The target is an aminoglycoside phosphotransferase family protein from bacteria: MEKEHRWLPELARALPLPIPVPLAMGRPGAAYPFAWSVYGWIDGTPATFESVVDPIRFAEGLADFVAALRSIDASQGPQPGKHNWFRGATLRTYEVQALGALDELRGHIDVAPAYEVWTQALEAQWDGTDVWFHGDLAKGNLLLEDGQLVAVIDFGTCGVGDPACDLAIAWTLLSADGRDVFRKRLGVDDATWARGRGWALWKTLVSYANSLSEDGADARDTRRVLSAILTDRG

The starting design is a 75-residue minibinder: SLEGVKYVVSVKKKEGRYEVQILRQRGEPKVLVKIPVSEDIDDGEMELLRELIPDLIYEVAGMLKEMEEEERRRQ

The site centres on a target strand, W36 to G40, and the residues flanking it. The binder's third strand pairs with this stretch, with backbone hydrogen bonds from K30, L32 and K34 to target W41, Y39 and S37. Its helix covers the neighbouring hydrophobic patch of target L23, A24, Y32, P33, F34 and W36, while binder K14 and E15 form salt bridges with target D154 and R87. All structures and outcomes here are computed, not measured.

The first candidate is V37I/V60A. In the starting design, which is the initial working design, V37 rests on target F34, and V60 in the helix sits against target W36 and V38. This variant is predicted to bind far worse and is dropped. It has no reliable pose to inspect. Alanine may leave a hollow under the helix, or isoleucine may crowd the end of the strand.

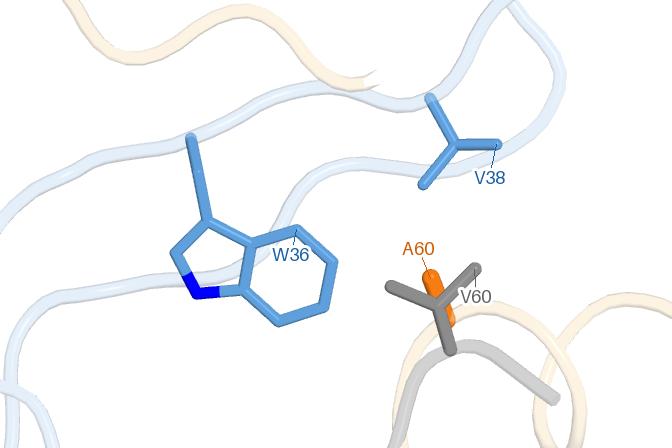
V60A is shown near target W36 and V38, with the old side chain gray, the new one orange and target residues blue. Each close-up shows one of several predicted models, with close polar atoms joined by dashes; a bond that most other predictions lack is treated as absent in the text.

Next is K34T/I35L, on the pairing strand. Binder K34 lies across target Y39, and I35 contacts target Y32 and F34. In this binder, the pair sharply reduces predicted binding, and the modelled placement becomes uncertain. Threonine can still make backbone hydrogen bonds, so likelier causes are its shorter reach or leucine's different shape and weaker preference for strands.

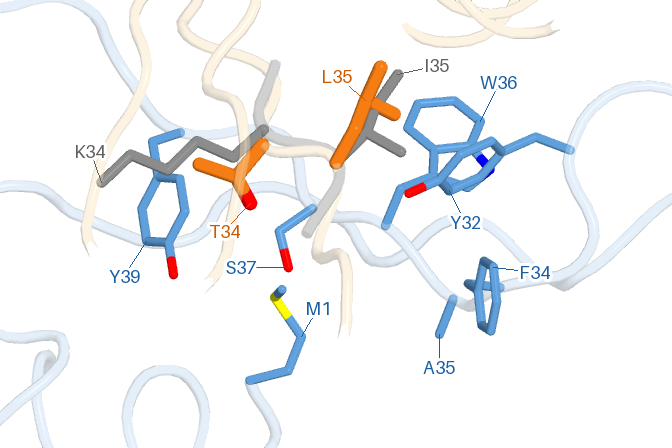
K34T/I35L is shown with nearby target residues, including Y32, F34, S37 and Y39.

E15K/L32E changes two charges. Binder E15 contacts target W85 as well as R87, and L32 leans on target W41. Under these mutations, computed affinity moves downward. K15 still touches W85, but loses the backbone hydrogen bond to it and puts a positive charge beside R87. E32 keeps its contacts, while binder L49 loses a backbone hydrogen bond to target Y32. Charge repulsion and a carboxylate against tryptophan are both plausible costs.

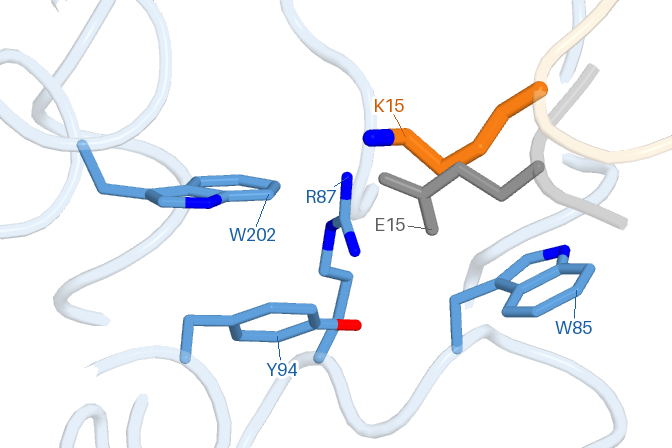
E15K is shown with target W85, R87, Y94 and W202.

V31I/I53V adds a carbon at binder V31, which contacts target V38, and removes one at I53, which only grazes target Y32. If it is applied, binding is expected to stay about flat, so the working design stays as it is. Both new residues keep the old contacts, suggesting that these positions tolerate small changes among branched hydrophobic side chains.

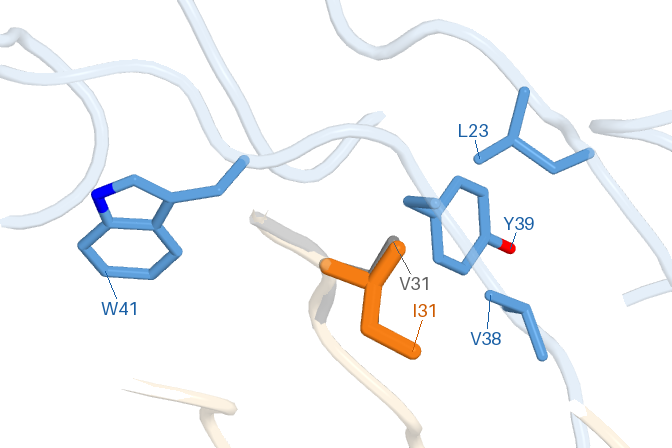
V31I is shown with target L23, V38, Y39 and W41.

L23Y/V33N alters binder L23, which sits against target W41, and V33, which sits against target V38. With both in place, the target is predicted to be engaged far worse than by the working design. No dependable pose emerges. A polar asparagine probably suits V38 poorly, though the bulkier tyrosine could also be responsible.

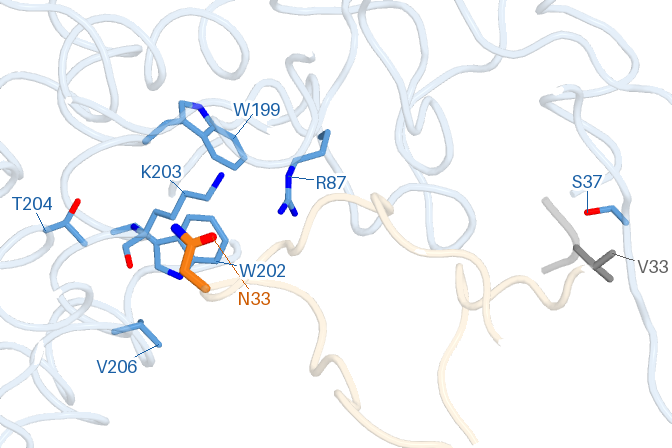
V33N is overlaid on the earlier design's pose, with target residues including S37, R87, W199 and W202.

L48W/L49V is in the helix, where L48 touches target P33 and L49 lies against target F34. Compared with the working design, the prediction comes out far worse, and the binder cannot be placed with confidence. Tryptophan may be too large for this spot, while valine is shorter than leucine and less comfortable in a helix.

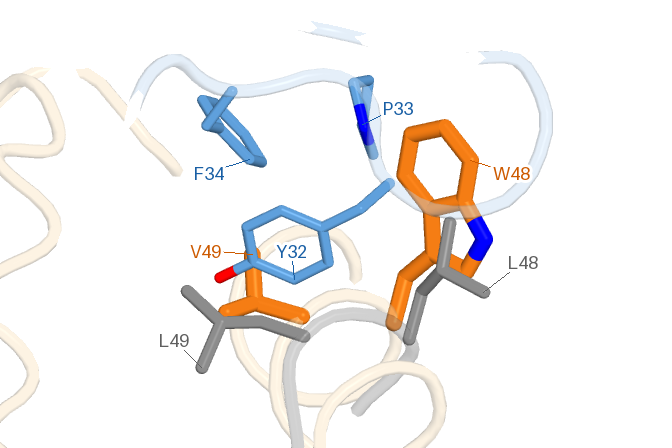
L48W/L49V is shown beside target Y32, P33 and F34.

L32E now comes alone, replacing the binder leucine that leans on target W41. Here's the deal with this variant: it is predicted to bind worse. E32 retains both that contact and the backbone bond to target Y39, and binder V33 and I41 even gain contacts with target W36 and F34. The likely problem is that glutamate is a poor substitute for leucine against an aromatic ring. Since L32E is costly by itself, the earlier double mutant cannot establish what E15K does.

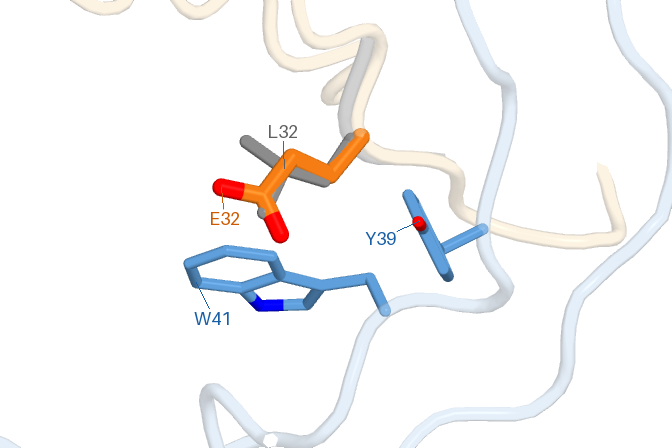
L32E is shown with target Y39 and W41.

K30W/V33A replaces the binder lysine lying along target W41 and the valine touching target V38. These mutations greatly reduce modelled binding and leave no trustworthy pose. Both candidates that alter V33 fare badly, which hints that valine matters there, but each carries a second mutation. Here the new tryptophan could also crowd W41.

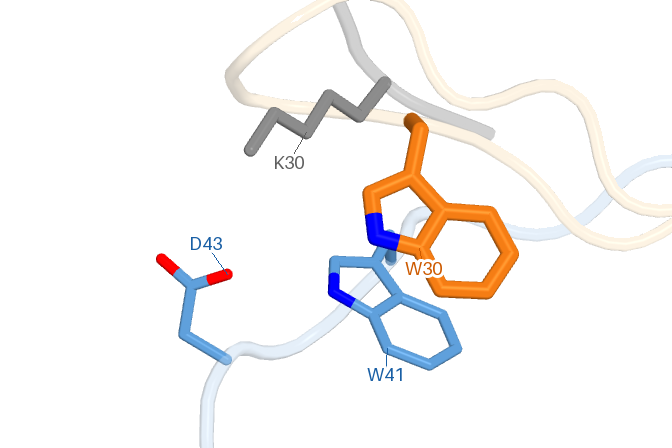
K30W is shown with target W41 and D43.

In R24M/E59Y, binder R24 has no lasting target contact, and E59 only brushes target A31 and W36. Under this pair, predicted affinity rises, and it becomes the working design. Y59 now rests against W36, M24 stays clear of the target, and binder M67 loses its contact with target L23. Aromatic packing on W36 is an appealing explanation, although an indirect effect of M24 cannot be excluded.

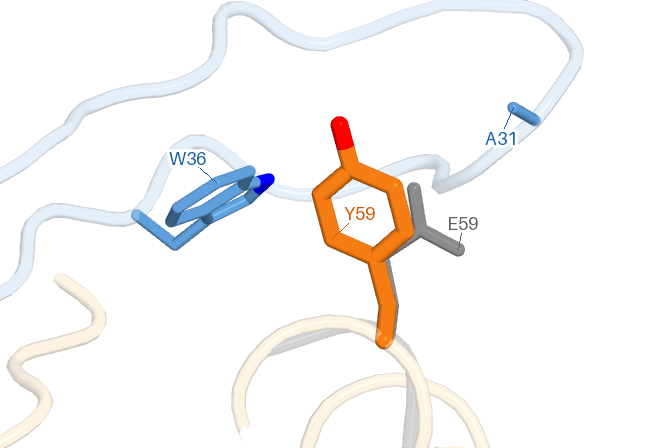
E59Y is shown with target A31 and W36.

P54V changes a binder helix residue that makes no consistent contact with the target. If it is applied, binding is expected to go up, so it is carried forward. V54 is also off the interface, but contacts shift around it. Binder I41, L48 and E51 pick up target F34, P33 and Y32, respectively, while L52, L56 and V60 let go of target P33, Y32 and V38. Proline lacks the backbone NH used in helical hydrogen bonding, so replacing it may let the helix settle differently.

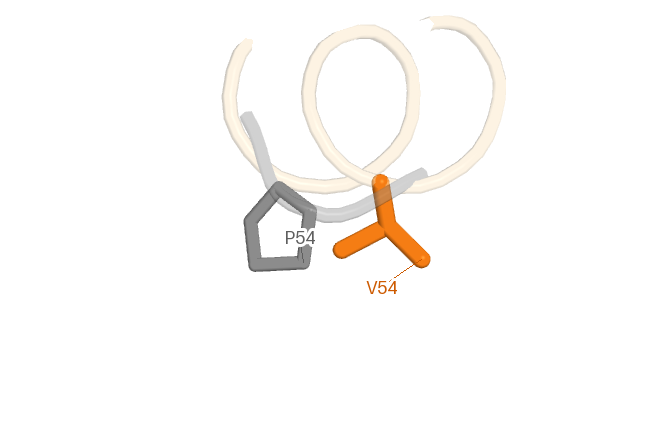
P54V is shown, with no target residue close enough to draw.

V31A/I35T replaces two hydrophobic residues of the pairing strand, which touch target V38 and F34, respectively. With it in place, predicted binding is far weaker than the working design's. A31 only skims the target. T35 hydrogen-bonds to target Y32 and the backbone of target A35, and contacts target W36, but leaves F34. The new polar bonds apparently do not repay the lost hydrophobic packing, though the two mutations cannot be separated.

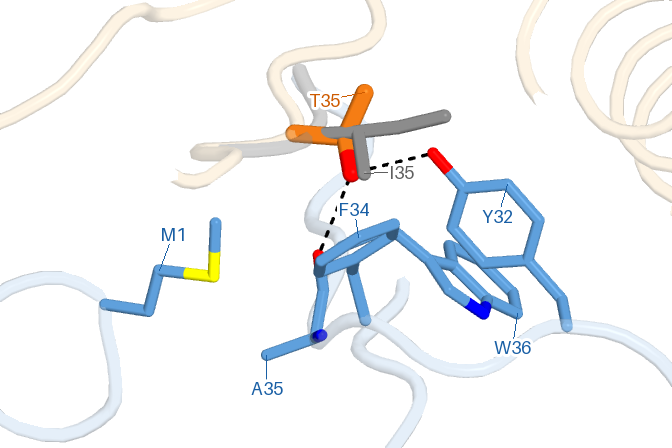
I35T is shown with target M1, Y32, F34, A35 and W36.

L49Q puts an amide where a binder leucine meets target F34. Against the working design, the computed result is far worse. Q49 still reaches F34, but binder I35 loses that contact, and P36 and L52 lose target A35 and W36. New contacts from binder R17 and M63 do not compensate. A polar group probably unsettles the hydrophobic cluster around F34.

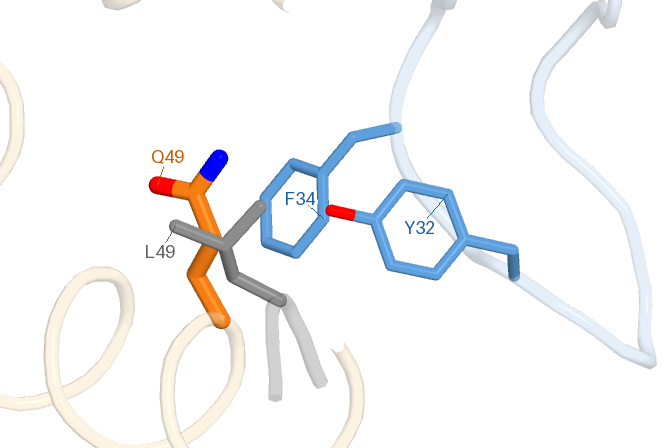
L49Q is shown with target Y32 and F34.

V31P replaces the binder valine that touches target V38, between the backbone-bonded K30 and L32. This variant is predicted to bind far worse, with no reliable placement on the target. Proline restricts the backbone and removes an NH, so it probably distorts the pairing strand.

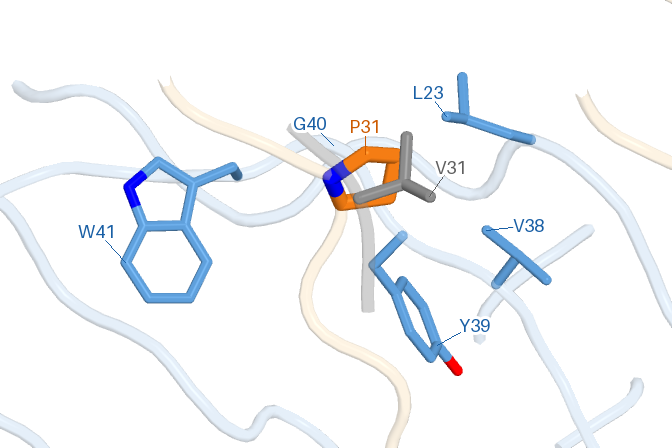
V31P is shown with target L23, V38, Y39, G40 and W41.

V9I lies in the binder's first strand, where valine has no regular target contact. In this binder, it leaves predicted binding essentially unaltered and is not kept. I9 also stays off the interface, and the fold presumably accommodates the extra carbon.

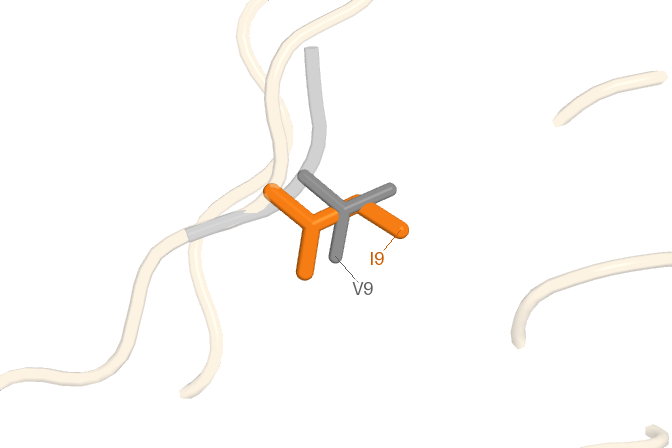
V9I is shown, with no target residue near enough to include.

K30M/L32M changes two binder side chains that lie on target W41. In the working design, K30 also forms a salt bridge with target D43. Under these mutations, modelled affinity falls. Both methionines keep the backbone bonds and touch W41, but M30 meets D43 without a charge, and binder V60 gains contact with target V38 as V31 loses it. The missing salt bridge or the more flexible side chain at 32 could explain the drop.

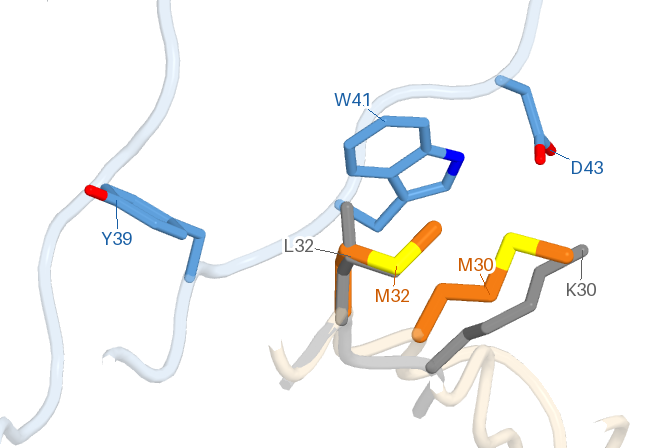
K30M/L32M is shown with target Y39, W41 and D43.

E45M/L52H alters binder E45, which grazes target F34, and L52, which contacts target Y32, F34 and W36. If both are applied, binding is expected to stay about level, and neither is kept. M45 settles against F34, while H52 retains only Y32, which binder D55 now touches too. A gain at one position may offset a loss at the other.

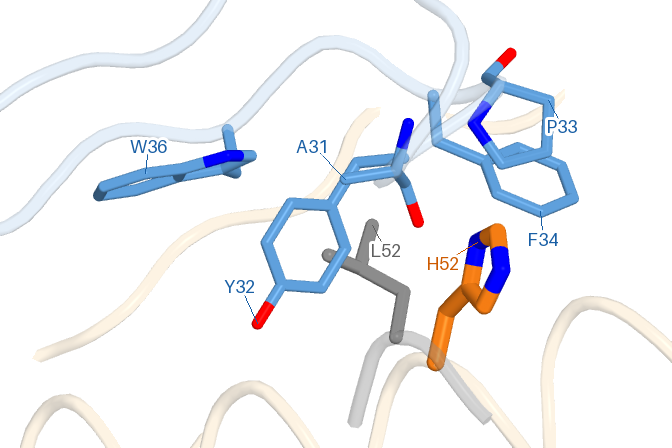
L52H is shown with target A31, Y32, P33, F34 and W36.

P29V/I57R changes one residue in the binder's third strand and one in its helix, neither in sustained contact with the target. With these in place, the target is predicted to be engaged better, and this becomes the working design. Neither new residue joins the interface, but binder D55, Y59 and M63 gain contacts with target Y32, A24 and V38, respectively. The effect looks indirect, perhaps through a more regular strand or a repositioned helix.

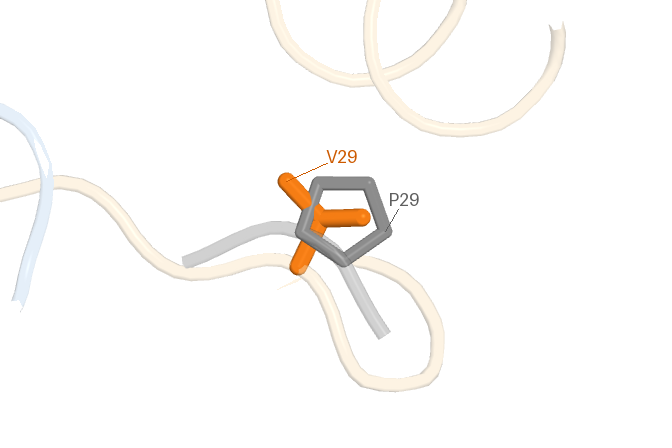
P29V is shown, with no target residue within drawing range.

The best design overall carries R24M/P29V/P54V/I57R/E59Y and is predicted to bind far better than the start, with a confidently modelled interface: SLEGVKYVVSVKKKEGRYEVQILMQRGEVKVLVKIPVSEDIDDGEMELLRELIVDLRYYVAGMLKEMEEEERRRQ

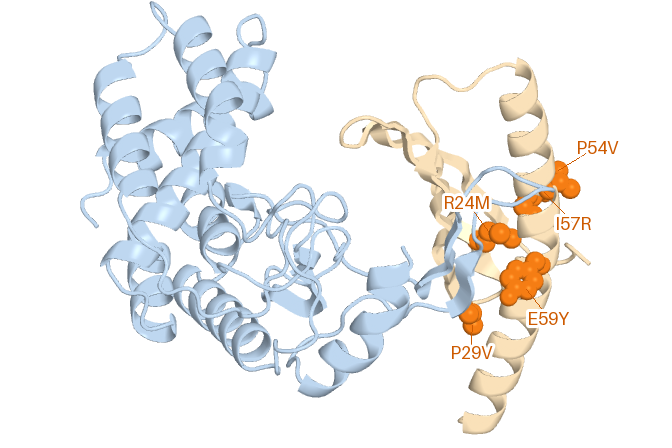
The final complex is shown with the target pale blue, the binder pale orange and side chains that differ from the start as orange spheres.

For this target, the predictions favor a regular binder strand whose positions 30, 32 and 34 pair with target W41, Y39 and S37. Side chains matter even when that pairing survives. The favored set is lysine at 30 beside target D43, leucine at 32 on W41, valine or isoleucine at 31 on target V38, and isoleucine at 35 on target F34. V33 and K34 are sensible to retain, although most of this evidence comes from paired mutations. The best design also keeps the salt bridges from K14 and E15 to target D154 and R87.

On the helix, the predictions favor covering the target's aromatic patch. The clearest case is leucine at 49 against F34, accompanied in the best design by L52, L56 and Y59 on W36 and a hydrogen bond from D55 to Y32. Positions away from the interface count too, with valine preferred over proline at 54 and possibly at 29. The things to avoid are proline at 31, glutamate at 32, glutamine at 49 and, more tentatively, smaller or polar replacements for the hydrophobic residues facing target V38.